Nanobody design against UPF0235 protein AUJ46_00535

The site on UPF0235 protein AUJ46_00535, from Candidatus Peregrinibacteria, poses a problem of mixed chemistry. Basic side chains on a helix, acidic ones around a loop, and nonpolar groups on helix and strand all lie within one binder's reach. The binder here is a 126-residue nanobody (VHH). All structures and binding effects are computed, and none is measured.

Target sequence: MSPFRERLARKGSLSFTVRVHPGAKRTAIKGVMADETVKIDIAAAPEDGRANTELMRFLSREFSVPLSHVSIARGQNTRTKVIRLAM

Starting nanobody: QVQLVESGGGLVQPGGSLRLSCAASGSPIRYYPIGWYRQAPGKQRELVAHISRGGVAGYADSVKGRFTISRDNAKNTVYLQMNSLKPEDTAVYYCNEPDAFIANIEDLLDLEPDSWGQGTQVTVSS

The two are predicted to dock like this:
Amino acid sequence: MSPFRERLARKGSLSFTVRVHPGAKRTAIKGVMADETVKIDIAAAPEDGRANTELMRFLSREFSVPLSHVSIARGQNTRTKVIRLAM
Amino acid sequence: QVQLVESGGGLVQPGGSLRLSCAASGSPIRYYPIGWYRQAPGKQRELVAHISRGGVAGYADSVKGRFTISRDNAKNTVYLQMNSLKPEDTAVYYCNEPDAFIANIEDLLDLEPDSWGQGTQVTVSS
Repeated sequence: MSPFRERLARKGSLSFTVRVHPGAKRTAIKGVMADETVKIDIAAAPEDGRANTELMRFLSREFSVPLSHVSIARGQNTRTKVIRLAM
Repeated sequence: QVQLVESGGGLVQPGGSLRLSCAASGSPIRYYPIGWYRQAPGKQRELVAHISRGGVAGYADSVKGRFTISRDNAKNTVYLQMNSLKPEDTAVYYCNEPDAFIANIEDLLDLEPDSWGQGTQVTVSS
């Protein structure tokens, strides 16, 4: 995740593709695929936007950005999403 | 810190080929996903090809099957091999680091960098 943090710091914003696995025991980054997709386990059920809420809270903490500066730009209702962060 | 310089453009006949180079300095190119963009006179700049740090490539529909993006991290360079060139391919071509770590090229279409190099002119005329 170091290159992602470096890009955010240098540019003030960052967009990236995630693939989420809801219903996991704990929320954690599982790896980065060759195509840049970030795999993330989410400790929340997929229903009623709970997984998305947990995802955004997790990313706010991981990148040290305000929660209001985290958005799901594409894929709101799918496991593959485009995330936008801003400092 | 990375500086990217485009080269390899020129004048070719329809059906011809060119290879563009995107040479990096100031930082190893292996740290960056790279996109090739083009801008024809009077048109908006468009992303035509993208390559991830891991070497996974994506292409706009208008160039699929004709263009190939590749990276050679040892030479600190990304290439765009352009085959079966058409007059519609006439443009200034730019390479750049997208402001994103995005898997699918369709998701990059709205995420253009703020700064650009001089580019390299490709002219395809009969």

Numbering runs sequentially along each chain and follows no antibody scheme. Each step makes one mutation in the parent, the best design so far, and is compared with it.

Step 1. The mutation is G to E at position 54, in CDR2, where the glycine only grazes target A34. Put simply, it is predicted to make this binder stick far less tightly, and the parent stays. The variant has no reliable pose. A likely reason is that glutamate brings bulk and negative charge close to the target's acidic D35 and E36.

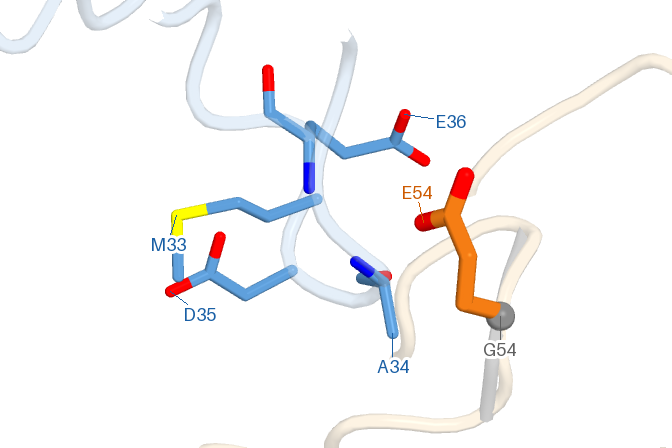
G to E at position 54, overlaid on the parent's pose near target A34, D35 and E36, with the old side chain gray, the new one orange and target residues blue. Only one of the repeated predictions is pictured each time, with dashes for its possible hydrogen bonds; the text follows the consensus of the predictions, so the two can differ.

Step 2. R to S at position 53 replaces a CDR2 arginine that lies against target E36, forms a salt bridge with it and hydrogen-bonds to it through the backbone. Engineered into the parent, the mutation loosens predicted binding and is dropped. The docking is uncertain, but serine plainly has neither the charge nor the reach to replace that ion pair.

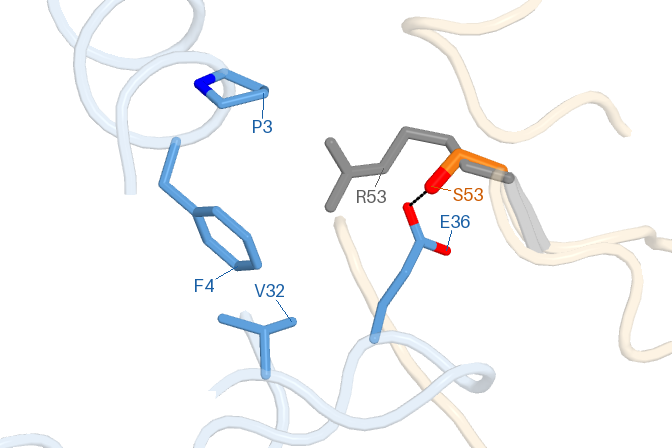
R to S at position 53, with target P3, F4, V32 and E36.

Step 3. F to N at position 101 alters a CDR3 residue that nestles among target P3, F4, R7, L14 and E36 while its backbone pairs with that of target S15 and T17. The computed annotation is strongly affinity-reducing, so the parent keeps F101. No dependable pose emerges. A small polar amide is probably a poor filler for this largely nonpolar pocket.

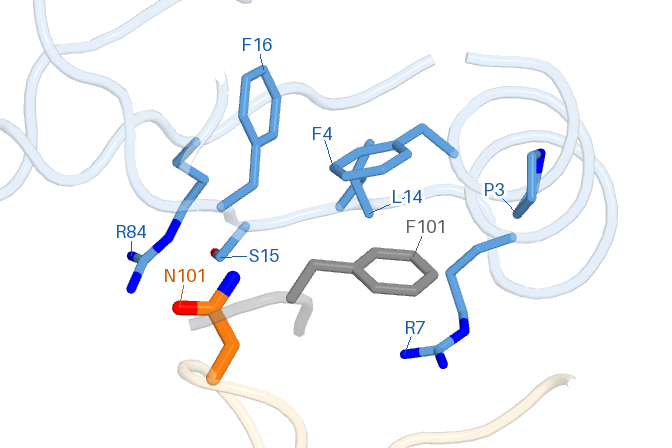
F to N at position 101, overlaid on the parent's pose among target P3, F4, R7, L14 and F16.

Step 4. R to Y at position 53 puts an aromatic ring in place of the arginine paired with target E36. It is predicted to be highly unfavorable for binding and is discarded. The binder's placement is unresolved. Tyrosine loses the charge, as serine does, and its rigid bulk may account for the heavier penalty.

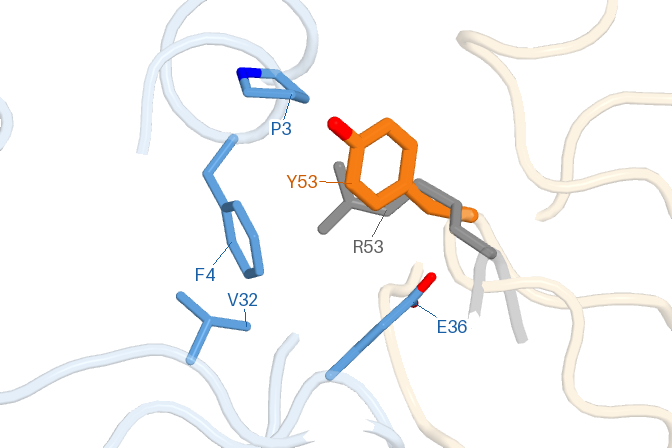
R to Y at position 53, with target P3, F4, V32 and E36.

Step 5. L to R at position 109 changes a CDR3 leucine with no persistent target contact. For modelled binding, it is highly beneficial, and the variant becomes the parent. R109 makes no lasting contact either, although neighboring binder D110 gains a salt bridge with target R74. Swapping a nonpolar residue for a cation may change how this acidic loop sits, but the contacts do not establish the cause.

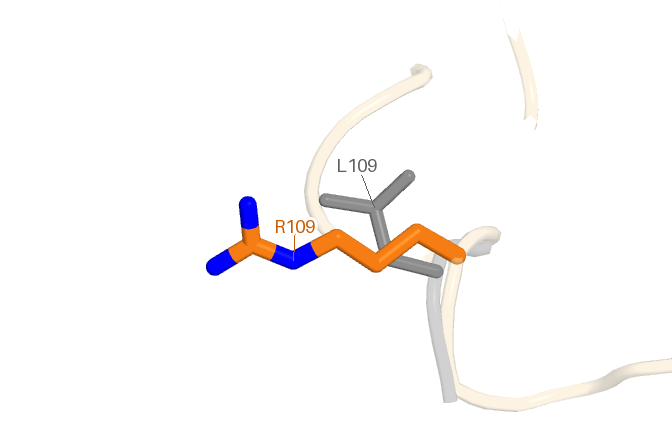
L to R at position 109, with no target residue near enough to draw.

Step 6. D to T at position 110 replaces the CDR3 aspartate now paired with target R74. The variant is predicted to bind the target better and becomes the parent, carrying R109 and T110. The threonine has no stable target contact, so the contacts leave the gain unexplained. The lost bridge is evidently dispensable, which makes it a doubtful explanation for step 5.

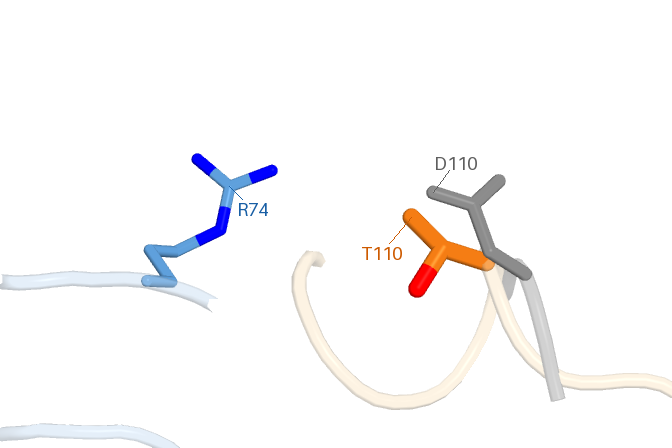
D to T at position 110, with target R74.

Step 7. A to P at position 103 alters a CDR3 alanine that touches target T17 and D35 and makes a backbone hydrogen bond to T17. Put simply, the binder is expected to stick much less tightly, and A103 stays. Proline keeps both packing contacts but loses the hydrogen bond. Among other shifts, binder D99 trades target K11 for R7, and binder F101 loses touch with R7. Proline has no backbone NH and restricts the chain, which probably disturbs the pairing with the target strand.

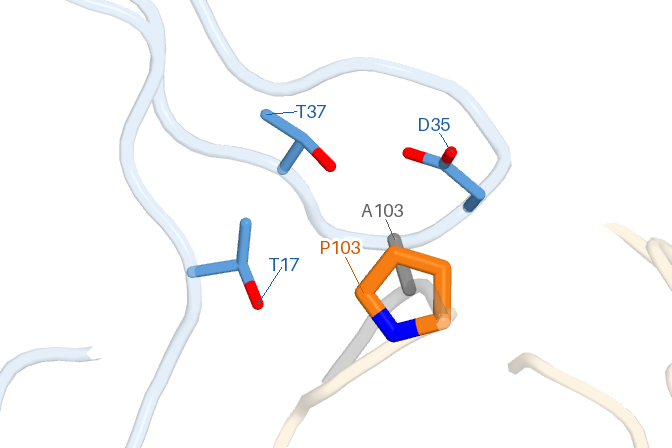
A to P at position 103, with target T17, D35 and T37.

Step 8. F to L at position 101 puts an aliphatic side chain in place of the ring held among target P3, F4, R7, L14 and E36. In the parent, this mutation greatly loosens computed binding and is not kept. The model cannot place the variant with confidence. Nonpolar character alone seems insufficient, and the ring's size and flat shape probably matter.

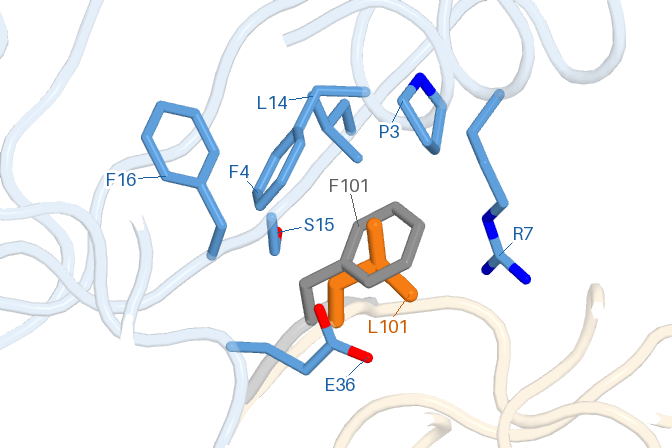
F to L at position 101, with target P3, F4, R7, L14 and F16.

Step 9. A to Q at position 100 enlarges a CDR3 residue that rests on target S15. The predicted annotation is strongly affinity-reducing, and the parent is unchanged. No trustworthy pose is found. There may be little room for a long side chain so close to the backbone pairing at binder F101.

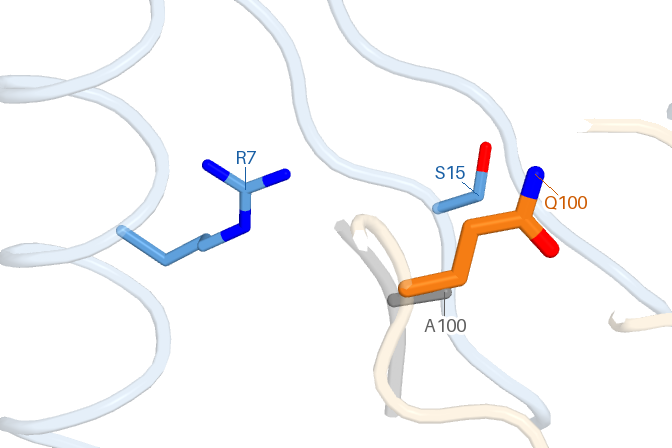
A to Q at position 100, with target R7 and S15.

Step 10. E to D at position 97 shortens a CDR3 acid that forms salt bridges with R7 and R10 on the target helix. It is predicted to be favorable for binding, and D97 joins R109 and T110 in the new parent. D97 pairs with R7 alone, binder D99 gains its own bridge to R7, and binder I102 loses contact with target V82. The shorter acid may let both carboxylates gather around R7, outweighing the lost contacts.

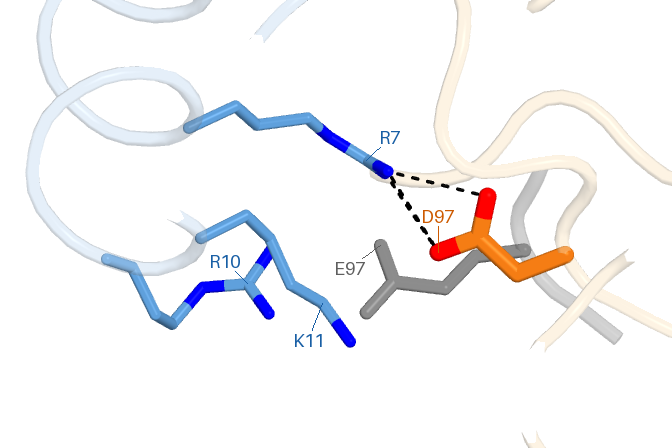
E to D at position 97, with target R7, R10 and K11.

Step 11. D to Q at position 99 neutralizes the CDR3 residue that bridges target R7 and K11 and lies against K11. For predicted binding, it is severely detrimental, so D99 stays. The variant lacks a convincing pose. Glutamine can hydrogen-bond but cannot form ion pairs, which suggests that the basic helix needs a negative partner here.

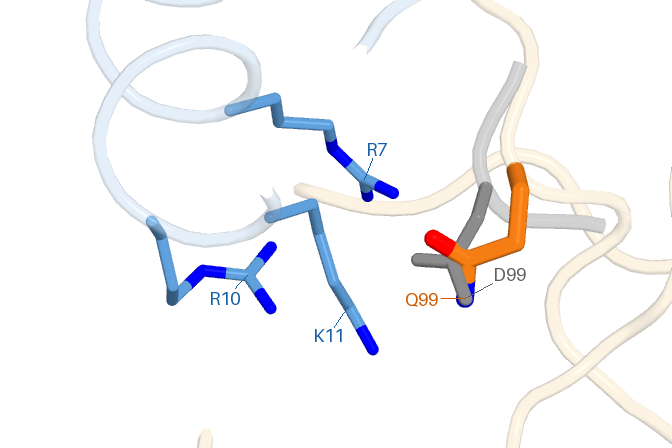
D to Q at position 99, overlaid on the parent's pose beside target R7, R10 and K11.

Step 12. D to L at position 97 exchanges the acid paired with target R7 for a nonpolar side chain of similar shape. The variant is predicted to bind far worse and is set aside. Its position on the target is uncertain. Since both acids support a bridge to R7, losing the charge is the likely cause.

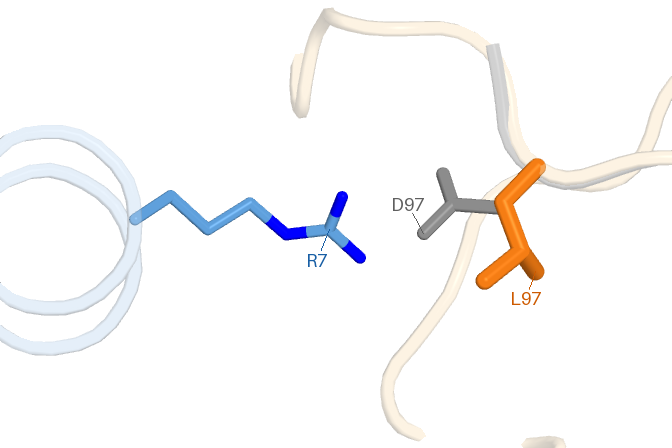
D to L at position 97, overlaid on the parent's pose beside target R7.

Step 13. F to L at position 101 is now made in the parent carrying D97, where the ring still touches target P3, F4, R7, L14 and E36. Put simply, the modelled binder sticks far less tightly, and F101 remains. This time a pose is resolved. Leucine keeps the backbone pairing and touches target F4, R7 and E36, but misses P3 and L14. Binder A103 also stops packing against target T17, while binder D97 gains a bridge to target R10. An underfilled pocket would explain both leucine results.

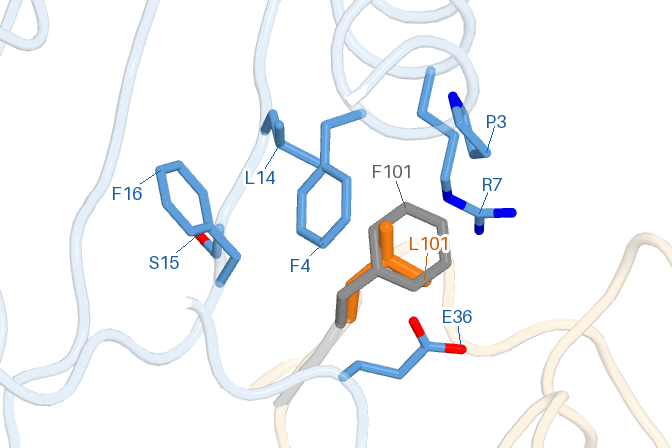
F to L at position 101, with target P3, F4, R7, L14 and E36.

Step 14. D to R at position 107 reverses the charge of a CDR3 residue that pairs with target R74 and touches target V82. Built into the parent, the mutation sharply loosens predicted binding and is dropped. No reliable docking results. A long cation in place of the acid probably turns attraction to R74 into repulsion.

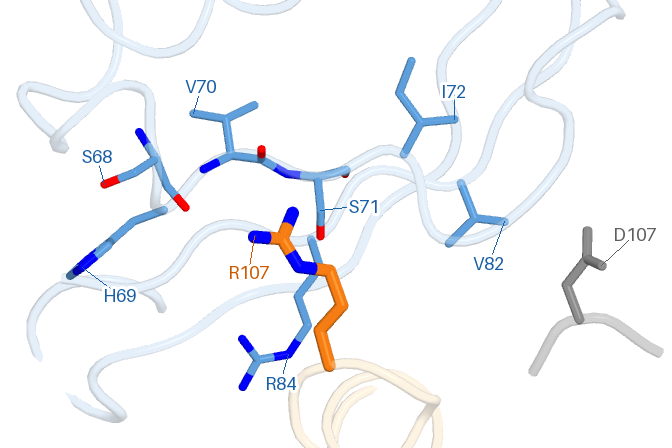
D to R at position 107, overlaid on the parent's pose near target S71, I72, V82 and R84.

Step 15. V to S at position 56 changes a CDR2 valine that leans on A34 and D35 in the target loop. Its computed annotation is strongly affinity-reducing, and V56 is retained. Serine still touches D35 but no longer A34. The valine's methyl groups probably give that alanine a nonpolar cover that a small hydroxyl side chain cannot.

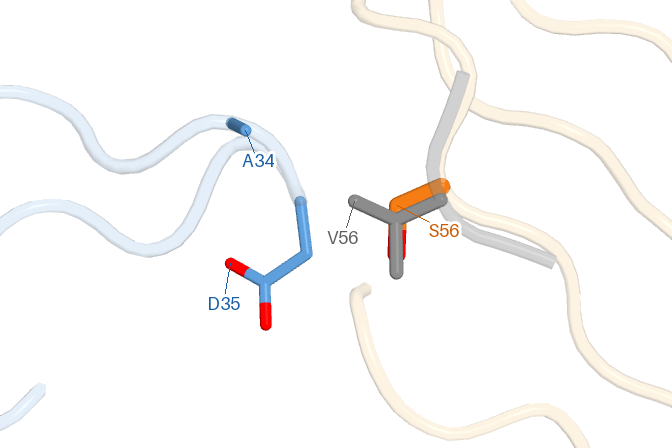
V to S at position 56, with target A34 and D35.

Step 16. R to I at position 53 substitutes a branched nonpolar residue for the arginine that engages target E36. It is expected to be unfavorable for binding, and the parent stands. Isoleucine preserves the packing and the backbone hydrogen bond to E36, but not the salt bridge. Elsewhere, binder I102 regains target V82 and binder A103 loses its packing on target T17. Serine, tyrosine and isoleucine all lack the positive charge, which is probably their shared weakness.

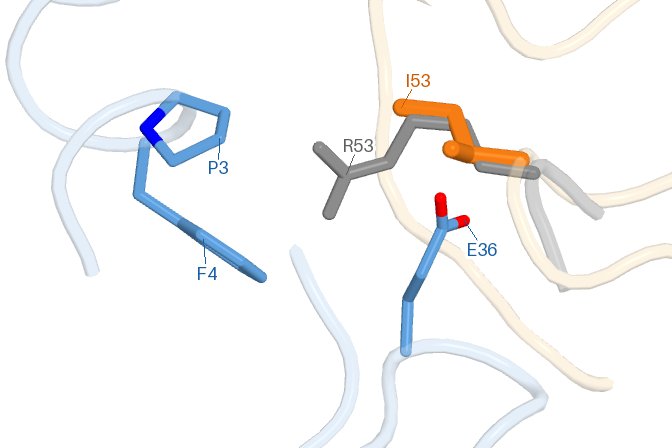
R to I at position 53, with target P3, F4 and E36.

Step 17. A to P at position 103 is made in the parent carrying D97, where the alanine hydrogen-bonds to target T17 and touches T17 and D35. For computed binding, it is highly detrimental and is not carried forward. The binder shifts on the target, leaving the proline without a lasting contact. As in step 7, the missing backbone hydrogen bond is a plausible cause.

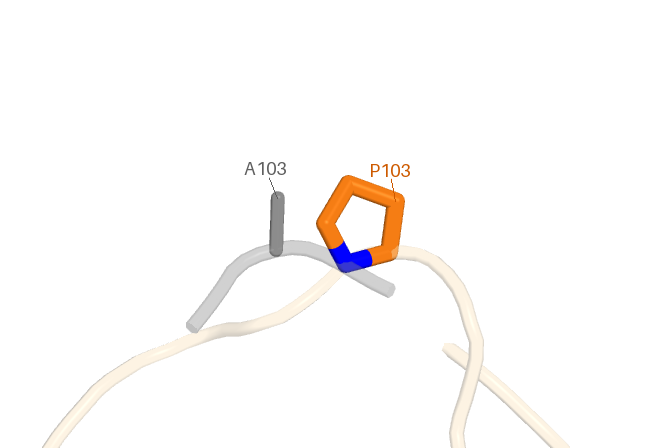
A to P at position 103, with the parent overlaid on the new pose and no target residue near enough to draw.

Step 18. D to V at position 107 replaces the acid that bridges target R74 and touches target V82. The variant is predicted to bind much worse, so D107 stays. Valine touches both residues but forms no salt bridge, and binder A103 loses its hydrogen bond and packing with target T17. Together with step 14, this suggests that the ion pair helps hold CDR3 in place.

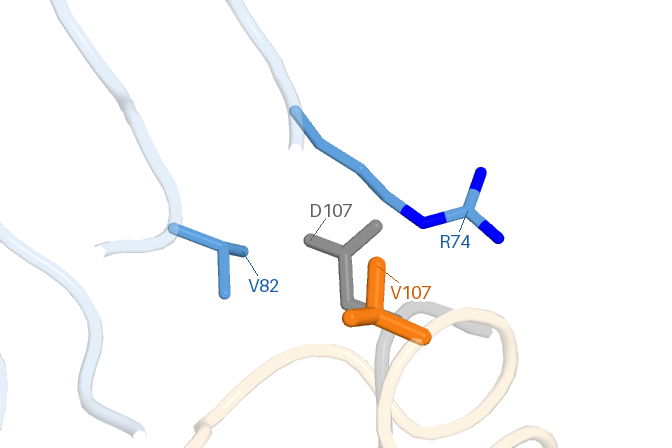
D to V at position 107, with target R74 and V82.

The best design overall is the parent from step 10, with E to D at position 97, L to R at position 109 and D to T at position 110. It is predicted to bind far better than the start, with a confidently modelled interface that also has binder Y32 against target R7 and binder D114 paired with target K11.

Final nanobody: QVQLVESGGGLVQPGGSLRLSCAASGSPIRYYPIGWYRQAPGKQRELVAHISRGGVAGYADSVKGRFTISRDNAKNTVYLQMNSLKPEDTAVYYCNDPDAFIANIEDLRTLEPDSWGQGTQVTVSS

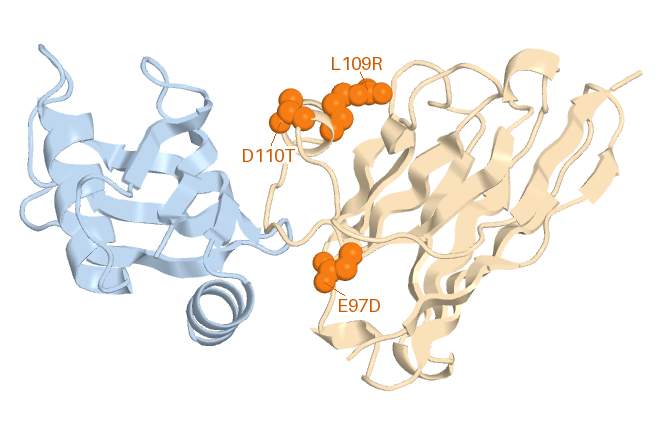
The final complex, with the target pale blue, the binder pale orange and the side chains that differ from the start as orange spheres.

For this target, the predictions favor a CDR3 that pairs with the strand at target S15 and T17 and sets a phenylalanine, binder F101, in the pocket lined by target P3, F4, R7 and L14. Alanine suits binder positions 100 and 103 on either side. Binder I102 touches target S15 and F16, and binder S52 hydrogen-bonds to target A34, but neither position is tested.

Around that core, the predictions favor matched charges: aspartates at binder positions 97 and 99 for target R7 and K11, aspartate at 107 for target R74, and arginine at 53 for target E36. Beside the target's acidic loop, they favor binder G54 and nonpolar V56. Binder R109 and T110 help without steady contact, for reasons that remain unclear. The changes to avoid are removing those matched charges, shrinking the side chain at 101 or 56, enlarging the one at 100, and placing glutamate at 54 or proline at 103.